Side-chain swaps in a nanobody against the HTH-type transcriptional repressor of iron proteins A

The target is the HTH-type transcriptional repressor of iron proteins A, from Gammaproteobacteria.

Target sequence: MNVKTNLMGFDTDLYPQKVLALRVAGIEKEEEAPFHHHHKGQLVMPLTGFAKCYIDDAVWMVPAHCAVWIPSQVPHSNQISMDADVCMLFVDQDIIGMPNKACSLSVTPLLRELIIRLAQEQQNYAKEGAVARLVDVLVDELIVMPTEQFDFPIPSEARLYQIAQRLLTNPGDRKTVGEWAAQFAMSERTLARLVKQEIGLTFGRWRGQLHIVVALQKLSMGESVQRVAEDLGYESVSAFILFFKKTLGRPPKQYMKQR

Starting nanobody binder, numbered sequentially along the chain: QVQLVESGGGVVQPGRSLRLSCAASGSTSSIRLMGWYRQAPGKQRELVASIMVRLRLTNYADSVKGRFTISRDNSKNTMYLQMNSLKPEDTAVYYCYANVRYEDDSGGYIYYEYWGQGTQVTVSS

Computed backbone of the complex, before any changes:
Amino acid sequence: MNVKTNLMGFDTDLYPQKVLALRVAGIEKEEEAPFHHHHKGQLVMPLTGFAKCYIDDAVWMVPAHCAVWIPSQVPHSNQISMDADVCMLFVDQDIIGMPNKACSLSVTPLLRELIIRLAQEQQNYAKEGAVARLVDVLVDELIVMPTEQFDFPIPSEARLYQIAQRLLTNPGDRKTVGEWAAQFAMSERTLARLVKQEIGLTFGRWRGQLHIVVALQKLSMGESVQRVAEDLGYESVSAFILFFKKTLGRPPKQYMKQR
Amino acid sequence: QVQLVESGGGVVQPGRSLRLSCAASGSTSSIRLMGWYRQAPGKQRELVASIMVRLRLTNYADSVKGRFTISRDNSKNTMYLQMNSLKPEDTAVYYCYANVRYEDDSGGYIYYEYWGQGTQVTVSS
């Protein structure tokens, strides 16, 4: 039987165990407990549904089959979809090999099952013994998972911030870099430079990451690939599928079917 | 380094309002989250409200939702807590909090916590 835990009032920093796993389910609304910051890093891994995560300066979408890593003390807020079943893993900051920036993880079936299994254990498990050995194997798997950066970062520069908000409101907006620049009284070269300086990506790549975030959310809600392509302003479903495959390595239907 | 100075506390009657201010100075462009915590006599410190600076997302404790509003004036590096419909159970010392991001030598990020000195709010008939 799965253990359901209310995250309100739960303080992972009171536990000396280096790794804690919790399984959260039964939420009627897409809400999360009030913001927490803690010394342990956090992995958010939906088993069903999805999590929309706001981490530091970026928006992340975590469908079932993916996870997001949130390093120690990073400000974050997780919005779990209605009726989602989510595992959360809390990892002591002393564990060597965890990334020092937020990232997405491609979770293997082995790691997924290890996390689920640990979530069935009491949080105050013994320092030595079977659960401690389970934790050691879990950490070994965790620190070698491939990482990706498929978030939508929100810049601090005022004009870029406004562009980001307009894109969040209408992700299907296909204005060129030049059209955006003109709207905000900039040259195209200036806009491109600011985006590269603040985000580290080209404008096209930055917008493409928003398209991935929005696509993952819409697909997780059951929208068709065709509707998603139309909503994001792609000229054809094929163009969207090609973009999605090039970015995430697999076509949308295959990516979303990972069970 | 970041320094936080609260103001606006005081004694008020139930049903009235107060507005707390927290002025931030120092490395204010590195602040990623600001918030208000409170501690009543004999109780543990609890989160009241927070705002993620870059995303402008707010969060509130259930006990204050609908009554309190957190906001921030970027031009003054000042955070506010508008406290309406105050109740005796809101009596506490209110602390300003900031989470600040720095880049370490390896290109990673380190987050530090900063606290204000606290300001007393007393709600009594």
């Amino acid at each position: 039987m799965n253990v359901k835990t209310n995250l309100m009032g739960f303080d992972t920093d009171l536990y000396p165990q280096k790794v804690l796993a919790l399984r959260v389910a039964g939420i009627e609304k897409e809400e999360e407990a009030p913001f927490h910051h803690h010394h342990k890093g956090q992995l958010v891994m939906p088993l069903t549904g999805f999590a929309k995560c706001y981490i530091d300066d970026a928006v992340w979408m975590v469908p079932a089959h993916c996870a997001v890593w949130i390093p120690s003390q990073v400000p974050h807020s997780n919005q779990i979809s209605m009726d989602a079943d989510v595992c959360m893993l809390f990892v002591d900051q002393d564990i060597i090999g965890m990334p020092n920036k937020a990232c997405s993880l491609s979770v293997t079936p082995l790691l997924r099952e290890l996390i689920i299994r640990l979530a069935q254990e009491q949080q105050n498990y013994a320092k030595e013994g079977a659960v401690a050995r389970l934790v050691d194997v879990l950490v070994d798997e965790l620190i070698v998972m491939p990482t990706e950066q498929f978030d939508f970062p929100i810049p601090s520069e005022a004009r870029l911030y406004q562009i980001a908000q307009r894109l969040l409101t209408n992700p299907g907006d296909r204005k060129t870099v030049g059209e955006w620049a003109a709207q905000f009284a900039m040259s195209e070269r200036t806009l491109a430079r600011l985006v590269k300086q603040e985000i580290g990506l080209t404008f096209g790549r930055w917008r493409g990451q928003l398209h991935i975030v929005v696509a993952l959310q819409k697909l997780s809600m059951g929208e068709s690939v065709q509707r998603v392509a139309e909503d994001l302003g792609y000229e054809s479903v094929s163009a969207f599928i090609l973009f999605f495959k090039k970015t995430l390595g697999r076509p949308p239907k295959q990516y979303m079917k990972q069970r | 380094q970041v320094q936080l100075v609260e103001s606006g506390g005081g004694v008020v009657q139930p049903g009235r309002s107060l507005r707390l201010s927290c002025a931030a100075s120092g490395s204010t462009s590195s602040i990623r989250l600001m918030g208000w915590y409170r501690q009543a006599p004999g109780k543990q410190r609890e989160l009241v409200a927070s705002i993620m600076v870059r995303l402008r997302l707010t969060n509130y404790a259930d006990s204050v939702k609908g009554r309190f509003t957190i906001s921030r004036d970027n031009s003054k590096n000042t955070m506010y807590l508008q406290m309406n419909s105050l109740k005796p159970e809101d009596t506490a010392v209110y602390y300003c909090y900031a989470n600040v991001r720095y880049e370490d030598d390896s290109g990673g990020y380190i987050y530090y916590e900063y606290w204000g000195q606290g300001t007393q709010v007393t709600v009594s008939s």

All structures and effects on binding are computed predictions, not measurements.

The first candidate changes Tyr111 to Leu in the binder's CDR3, and its predicted grip on the target loosens greatly. The tyrosine hydrogen-bonds to target Asp56 and lies against that residue and the target loop of Gln73, Val74 and Pro75. With leucine, no reliable bound arrangement emerges. Leucine has neither the flat ring nor the hydroxyl, and either loss could matter.

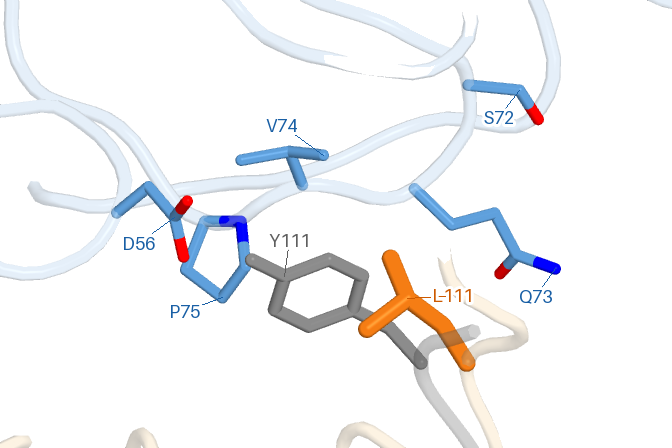
Binder Tyr111 to Leu beside target Asp56, Gln73, Val74 and Pro75, with the old side chain gray, the new one orange and target residues blue. These views use one predicted model apiece and draw its polar contacts as dashes; the text goes by what most predictions agree on, which may be fewer bonds.

With binder Tyr111 to Val, affinity for the target will probably fall steeply. The complex cannot be modelled with confidence, so there are no new contacts to compare. Valine is short and branches close to the backbone, and presumably cannot span the distance from target Asp56 to Pro75 as tyrosine does. The starting design remains the running best.

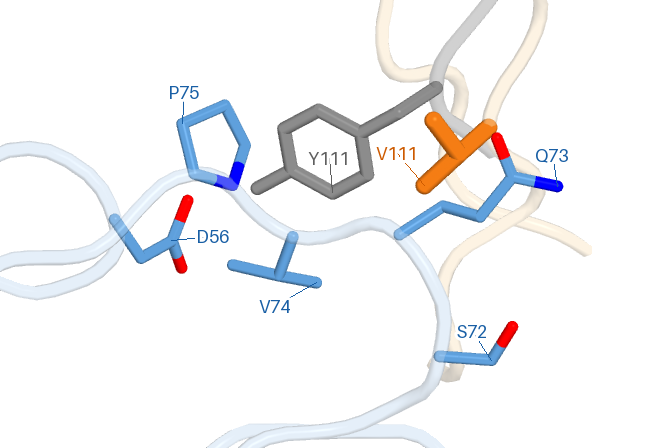
Binder Tyr111 to Val near target Asp56, Gln73, Val74 and Pro75.

The swap of Ser50 to Trp, in the binder's CDR2, is predicted to be strongly affinity-lowering. Serine only grazes target Phe35, and the tryptophan candidate has no dependable placement on the target. A light contact need not mean spare room, and the bulky indole may crowd Phe35 or nearby binder side chains. Ser50 stays.

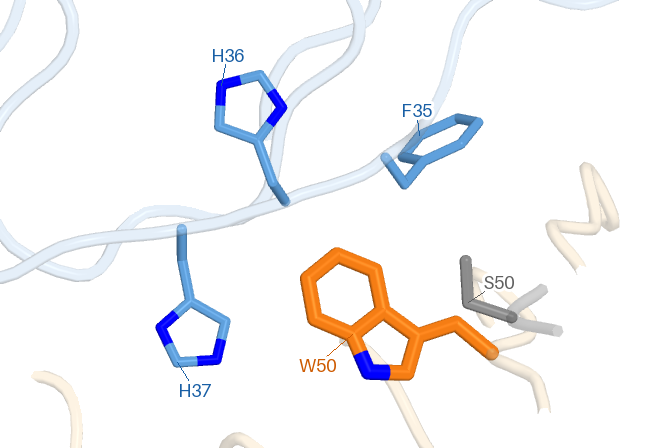
Binder Ser50 to Trp near target Phe35, His36 and His37.

The binder bearing Tyr97 to Trp in CDR3 is expected to engage the target far less tightly than the running best does. Tyr97 rests against His37, in a target loop, and hydrogen-bonds to it. How the tryptophan candidate would sit is uncertain. Its ring system is wider and carries its hydrogen-bond donor in a different place, which may spoil the fit with the histidine.

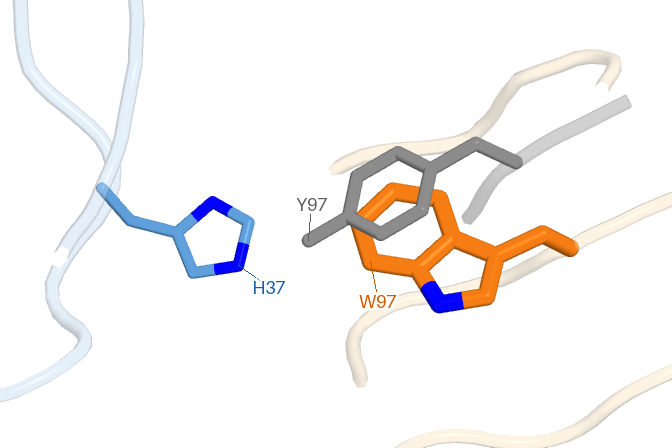
Binder Tyr97 to Trp beside target His37.

When Arg101 is changed to His in the binder's CDR3, the modelled grip becomes much looser. Arginine forms salt bridges with target Asp56 and Asp57, neighbors in an acidic loop, whereas the histidine candidate yields no trustworthy complex. Histidine is shorter and mostly uncharged at neutral pH, so it probably lacks both the reach and the charge that these carboxylates favor.

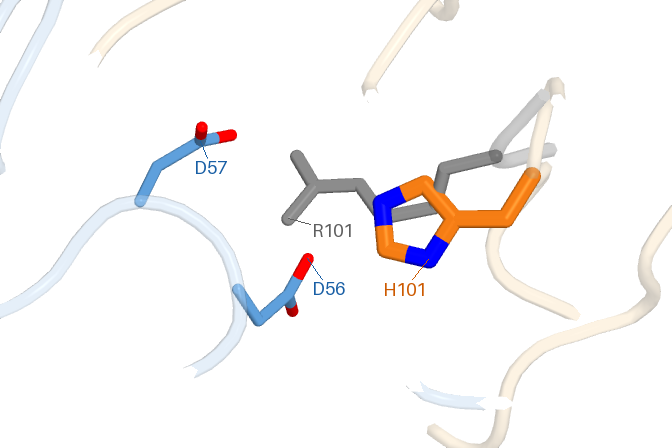
Binder Arg101 to His beside target Asp56 and Asp57.

In the event of Leu33 to Val in the binder's CDR1, affinity will probably decrease. Leucine touches both Phe35 and Pro75 of the target, but the shorter valine reaches only Pro75. Binder Arg32 and Met52 also stop nestling against target Asp56, and binder Asn99 loses its hydrogen bond to the backbone of target Gln73. A new contact between binder Glu113 and target His37 apparently does not compensate, and Leu33 is kept.

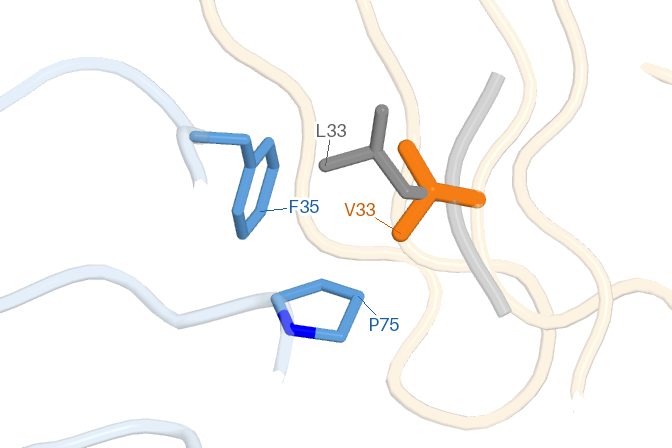
Binder Leu33 to Val beside target Phe35 and Pro75.

The candidate with Ser106 to Gly in CDR3 is classed by the prediction as roughly affinity-preserving. The binder's serine just brushes target Asn100, and glycine makes no lasting contact. This side chain seems to contribute little, and with no clear gain the swap is not carried forward.

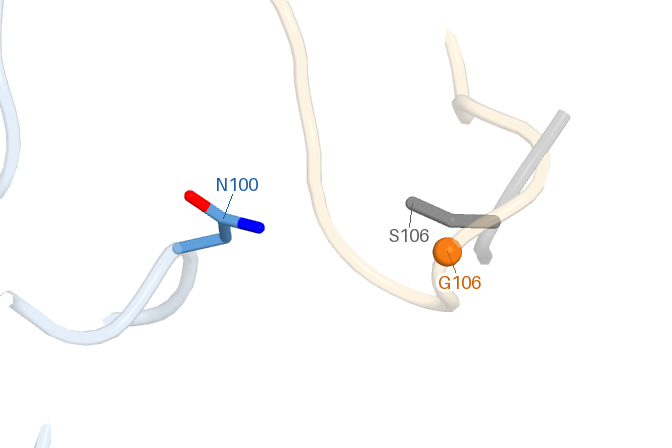
Binder Ser106 to Gly near target Asn100.

Bearing Asn99 to Tyr in CDR3, the binder is predicted to engage the target more tightly than the running best does. Asparagine hydrogen-bonds to the backbone of target Gln73 and touches target Pro75. Tyrosine keeps these interactions, adds a further hydrogen bond to Gln73, and reaches target His37, which it both leans on and hydrogen-bonds to. Linking these target loops seems to outweigh some losses: binder Tyr97 no longer rests against His37, binder Leu33 leaves Pro75, and binder Arg101 gives up its salt bridge to target Asp57. This candidate becomes the running best.

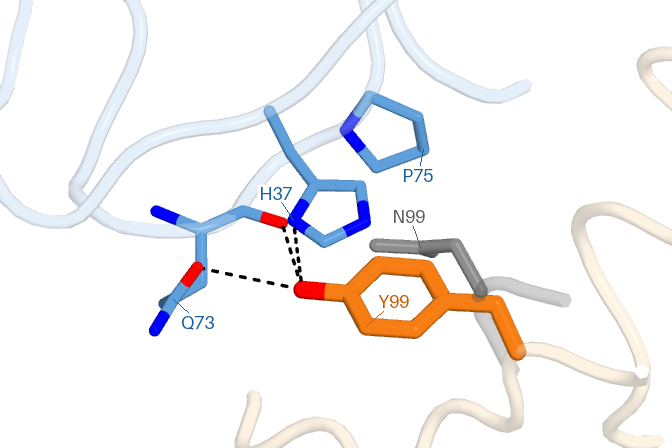
Binder Asn99 to Tyr among target His37, Gln73 and Pro75.

With Arg54 to Gln in the binder's CDR2, the computed grip loosens. In the running best, this arginine lies against target Asp57 and Ser156 and forms a salt bridge with the aspartate. Glutamine touches the same residues and adds a hydrogen bond to the backbone of target Ile154, but it is neutral and the salt bridge is gone. Positive charge appears to be worth more here than the new bond, and Arg54 stays.

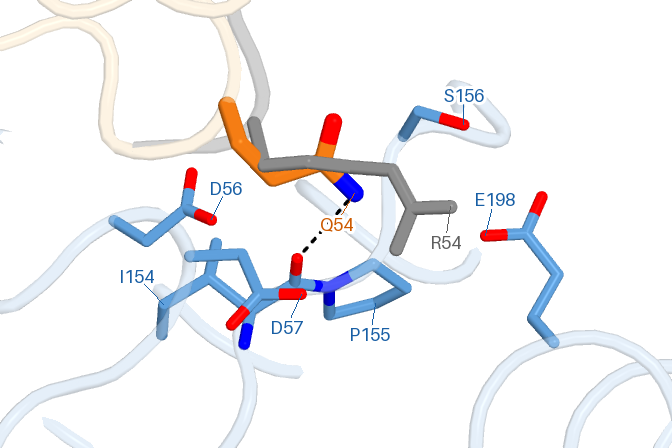
Binder Arg54 to Gln near target Asp57, Ile154 and Ser156.

If binder Tyr111 is swapped to Glu, affinity will probably drop sharply. The tyrosine still hydrogen-bonds to target Asp56 and covers the target's Gln73 to Pro75, while the glutamate candidate cannot be placed reliably. Like leucine and valine, glutamate lacks the hydroxyl-bearing ring, and its negative charge may also be repelled by Asp56.

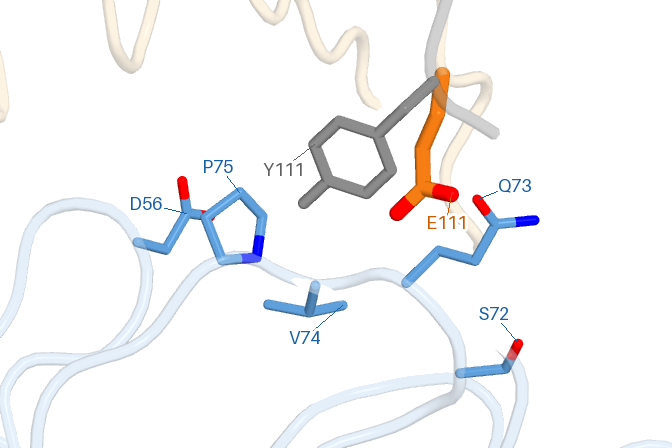
Binder Tyr111 to Glu beside target Asp56, Gln73, Val74 and Pro75.

The variant with Glu103 to Trp in the binder's CDR3 is predicted to be affinity-lowering. Glutamate has no persistent contact with the target. Tryptophan gains one with target Lys101, but binder Tyr111 loses its hydrogen bond to target Asp56. The bulky ring may shift CDR3 enough to trade a valuable interaction for a marginal one, and the swap is dropped.

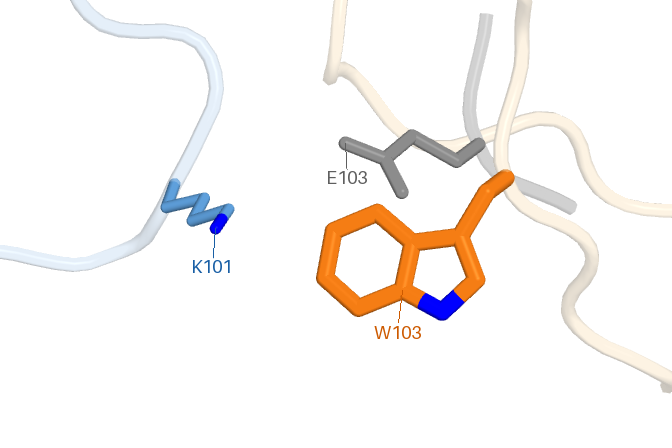
Binder Glu103 to Trp beside target Lys101.

The binder carrying Met52 to Tyr in CDR2 is modelled as engaging the target much less tightly than the running best does. Methionine sits against target Phe35, Asp56 and Pro75. Tyrosine keeps Phe35 and Asp56 and hydrogen-bonds to the side chain and backbone of target Asp57, but leaves Pro75. Binder Leu55 trades target Ala58 for Phe35, binder Asn59 loses Phe35, and binder Tyr111 again loses its hydrogen bond to Asp56. Satisfying the new hydroxyl may pull the surrounding contacts out of place.

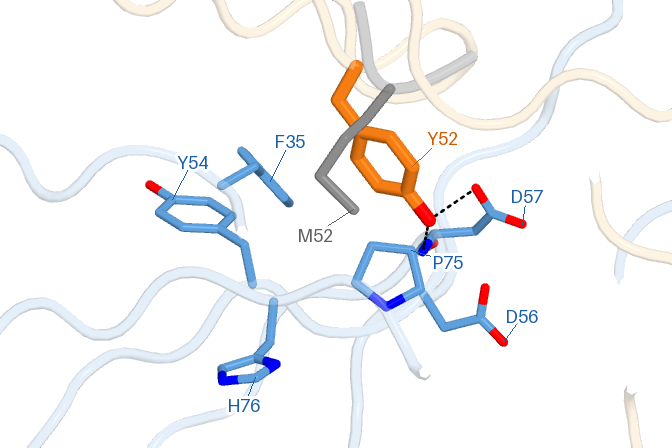
Binder Met52 to Tyr among target Phe35, Asp56, Asp57 and Pro75.

After Leu55 to Phe in the binder's CDR2, the predicted grip tightens. Leucine contacts target Tyr54, Asp57, Ala58 and Ile154. Phenylalanine keeps these and extends to target Ile55, Asp56 and Val59, so its broad ring probably covers these strands and their connecting loop more fully. Binder Met52 loses touch with Asp56, but binder Leu33 regains target Pro75, binder Arg54 meets Ile154, and binder Arg101 recovers its salt bridge to Asp57. Phe55 joins Tyr99 in the running best.

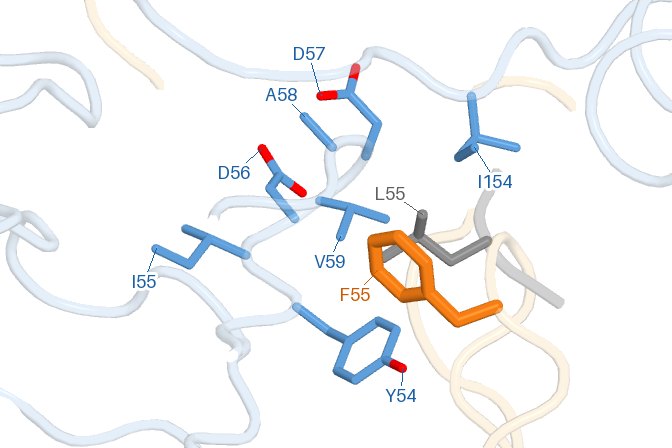
Binder Leu55 to Phe beside target Tyr54 through Val59 and Ile154.

In the event of binder Tyr111 to Arg, affinity is expected to decrease greatly. The tyrosine's hydrogen bond to target Asp56 and its contacts with target Gln73, Val74 and Pro75 give way to a complex too uncertain to interpret. Arginine could in principle pair with the aspartate, yet it fares poorly like the other replacements. The site seems to need tyrosine's rigid shape and hydroxyl, which complementary charge does not replace.

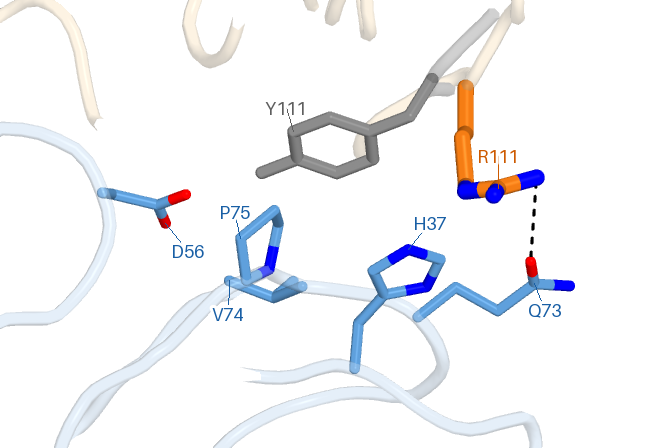
Binder Tyr111 to Arg near target Asp56, Gln73, Val74 and Pro75.

The swap of binder Met52 to Phe is computed to be affinity-enhancing. In the running best, methionine touches target Phe35, Pro75 and His76. Phenylalanine holds all of these and adds target Tyr54 and Asp56. A nonpolar ring probably fills this largely aromatic pocket better than a flexible chain does, and it brings no hydroxyl in need of a partner. This candidate becomes the running best.

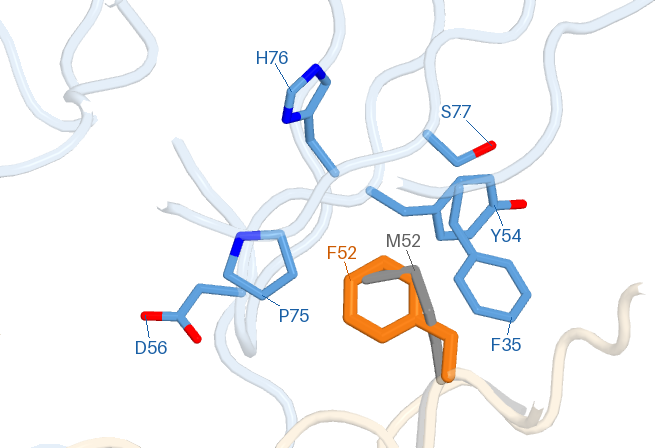
Binder Met52 to Phe among target Phe35, Tyr54, Asp56, Pro75 and His76.

Bearing Phe52 to Tyr, the binder is predicted to engage the target less tightly than the running best does. Tyrosine retains target Phe35, Asp56 and Pro75 and hydrogen-bonds to the side chain and backbone of Asp56, but loses target Tyr54 and His76. Binder Phe55 gains Phe35, while binder Leu33 loses both Phe35 and Pro75 and binder Arg32 no longer lies against Asp56. Only a hydroxyl separates these candidates, which suggests that the new hydrogen bonds cost more in packing than they return. Phe52 stays.

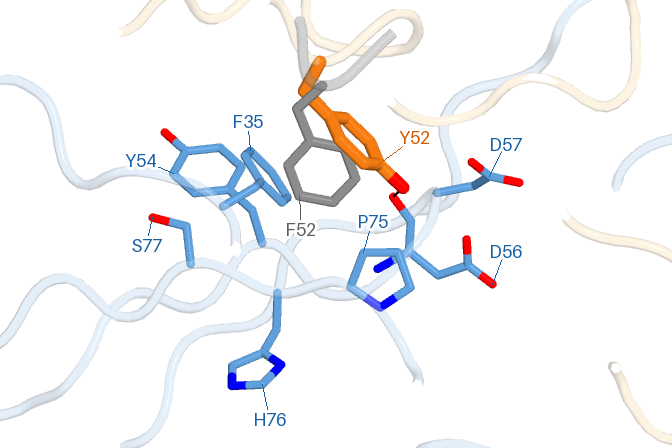
Binder Phe52 to Tyr among target Phe35, Tyr54, Asp56, Pro75 and His76.

The best design overall combines Asn99 to Tyr, Leu55 to Phe and Met52 to Phe. It has a confidently modelled interface and is predicted to bind far better than the starting nanobody.

Its sequence is: QVQLVESGGGVVQPGRSLRLSCAASGSTSSIRLMGWYRQAPGKQRELVASIFVRFRLTNYADSVKGRFTISRDNSKNTMYLQMNSLKPEDTAVYYCYAYVRYEDDSGGYIYYEYWGQGTQVTVSS

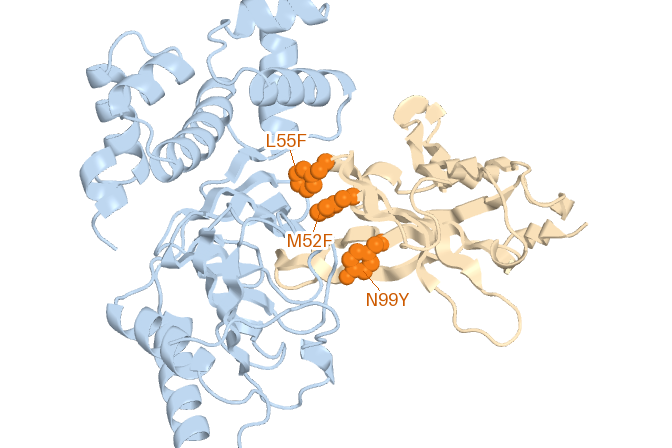
The whole final complex, with the target pale blue, the binder pale orange and side chains that differ from the start as orange spheres.

For this target, the predictions favor aromatic rings on the surface around its Phe35, Tyr54 and Pro75, with positive charge beside its Asp56 and Asp57. On the binder, positions 52 and 55 do best with phenylalanine, and position 33 prefers leucine to valine. Tyrosine suits position 99, where it links target His37 and Gln73, and position 111, where it joins target Asp56 to the loop around Pro75 and no tested replacement is tolerated. Arginine is favored at binder positions 101 and 54, near the acidic loop. Binder Arg32 also pairs with that loop, though it is not varied.

The predictions argue against tryptophan at binder positions 50, 97 and 103, a hydroxyl on the ring at 52, and loss of charge at 54 or 101. They also favor preserving the hydrogen bond from binder Tyr111 to target Asp56 over adding contacts that disturb it.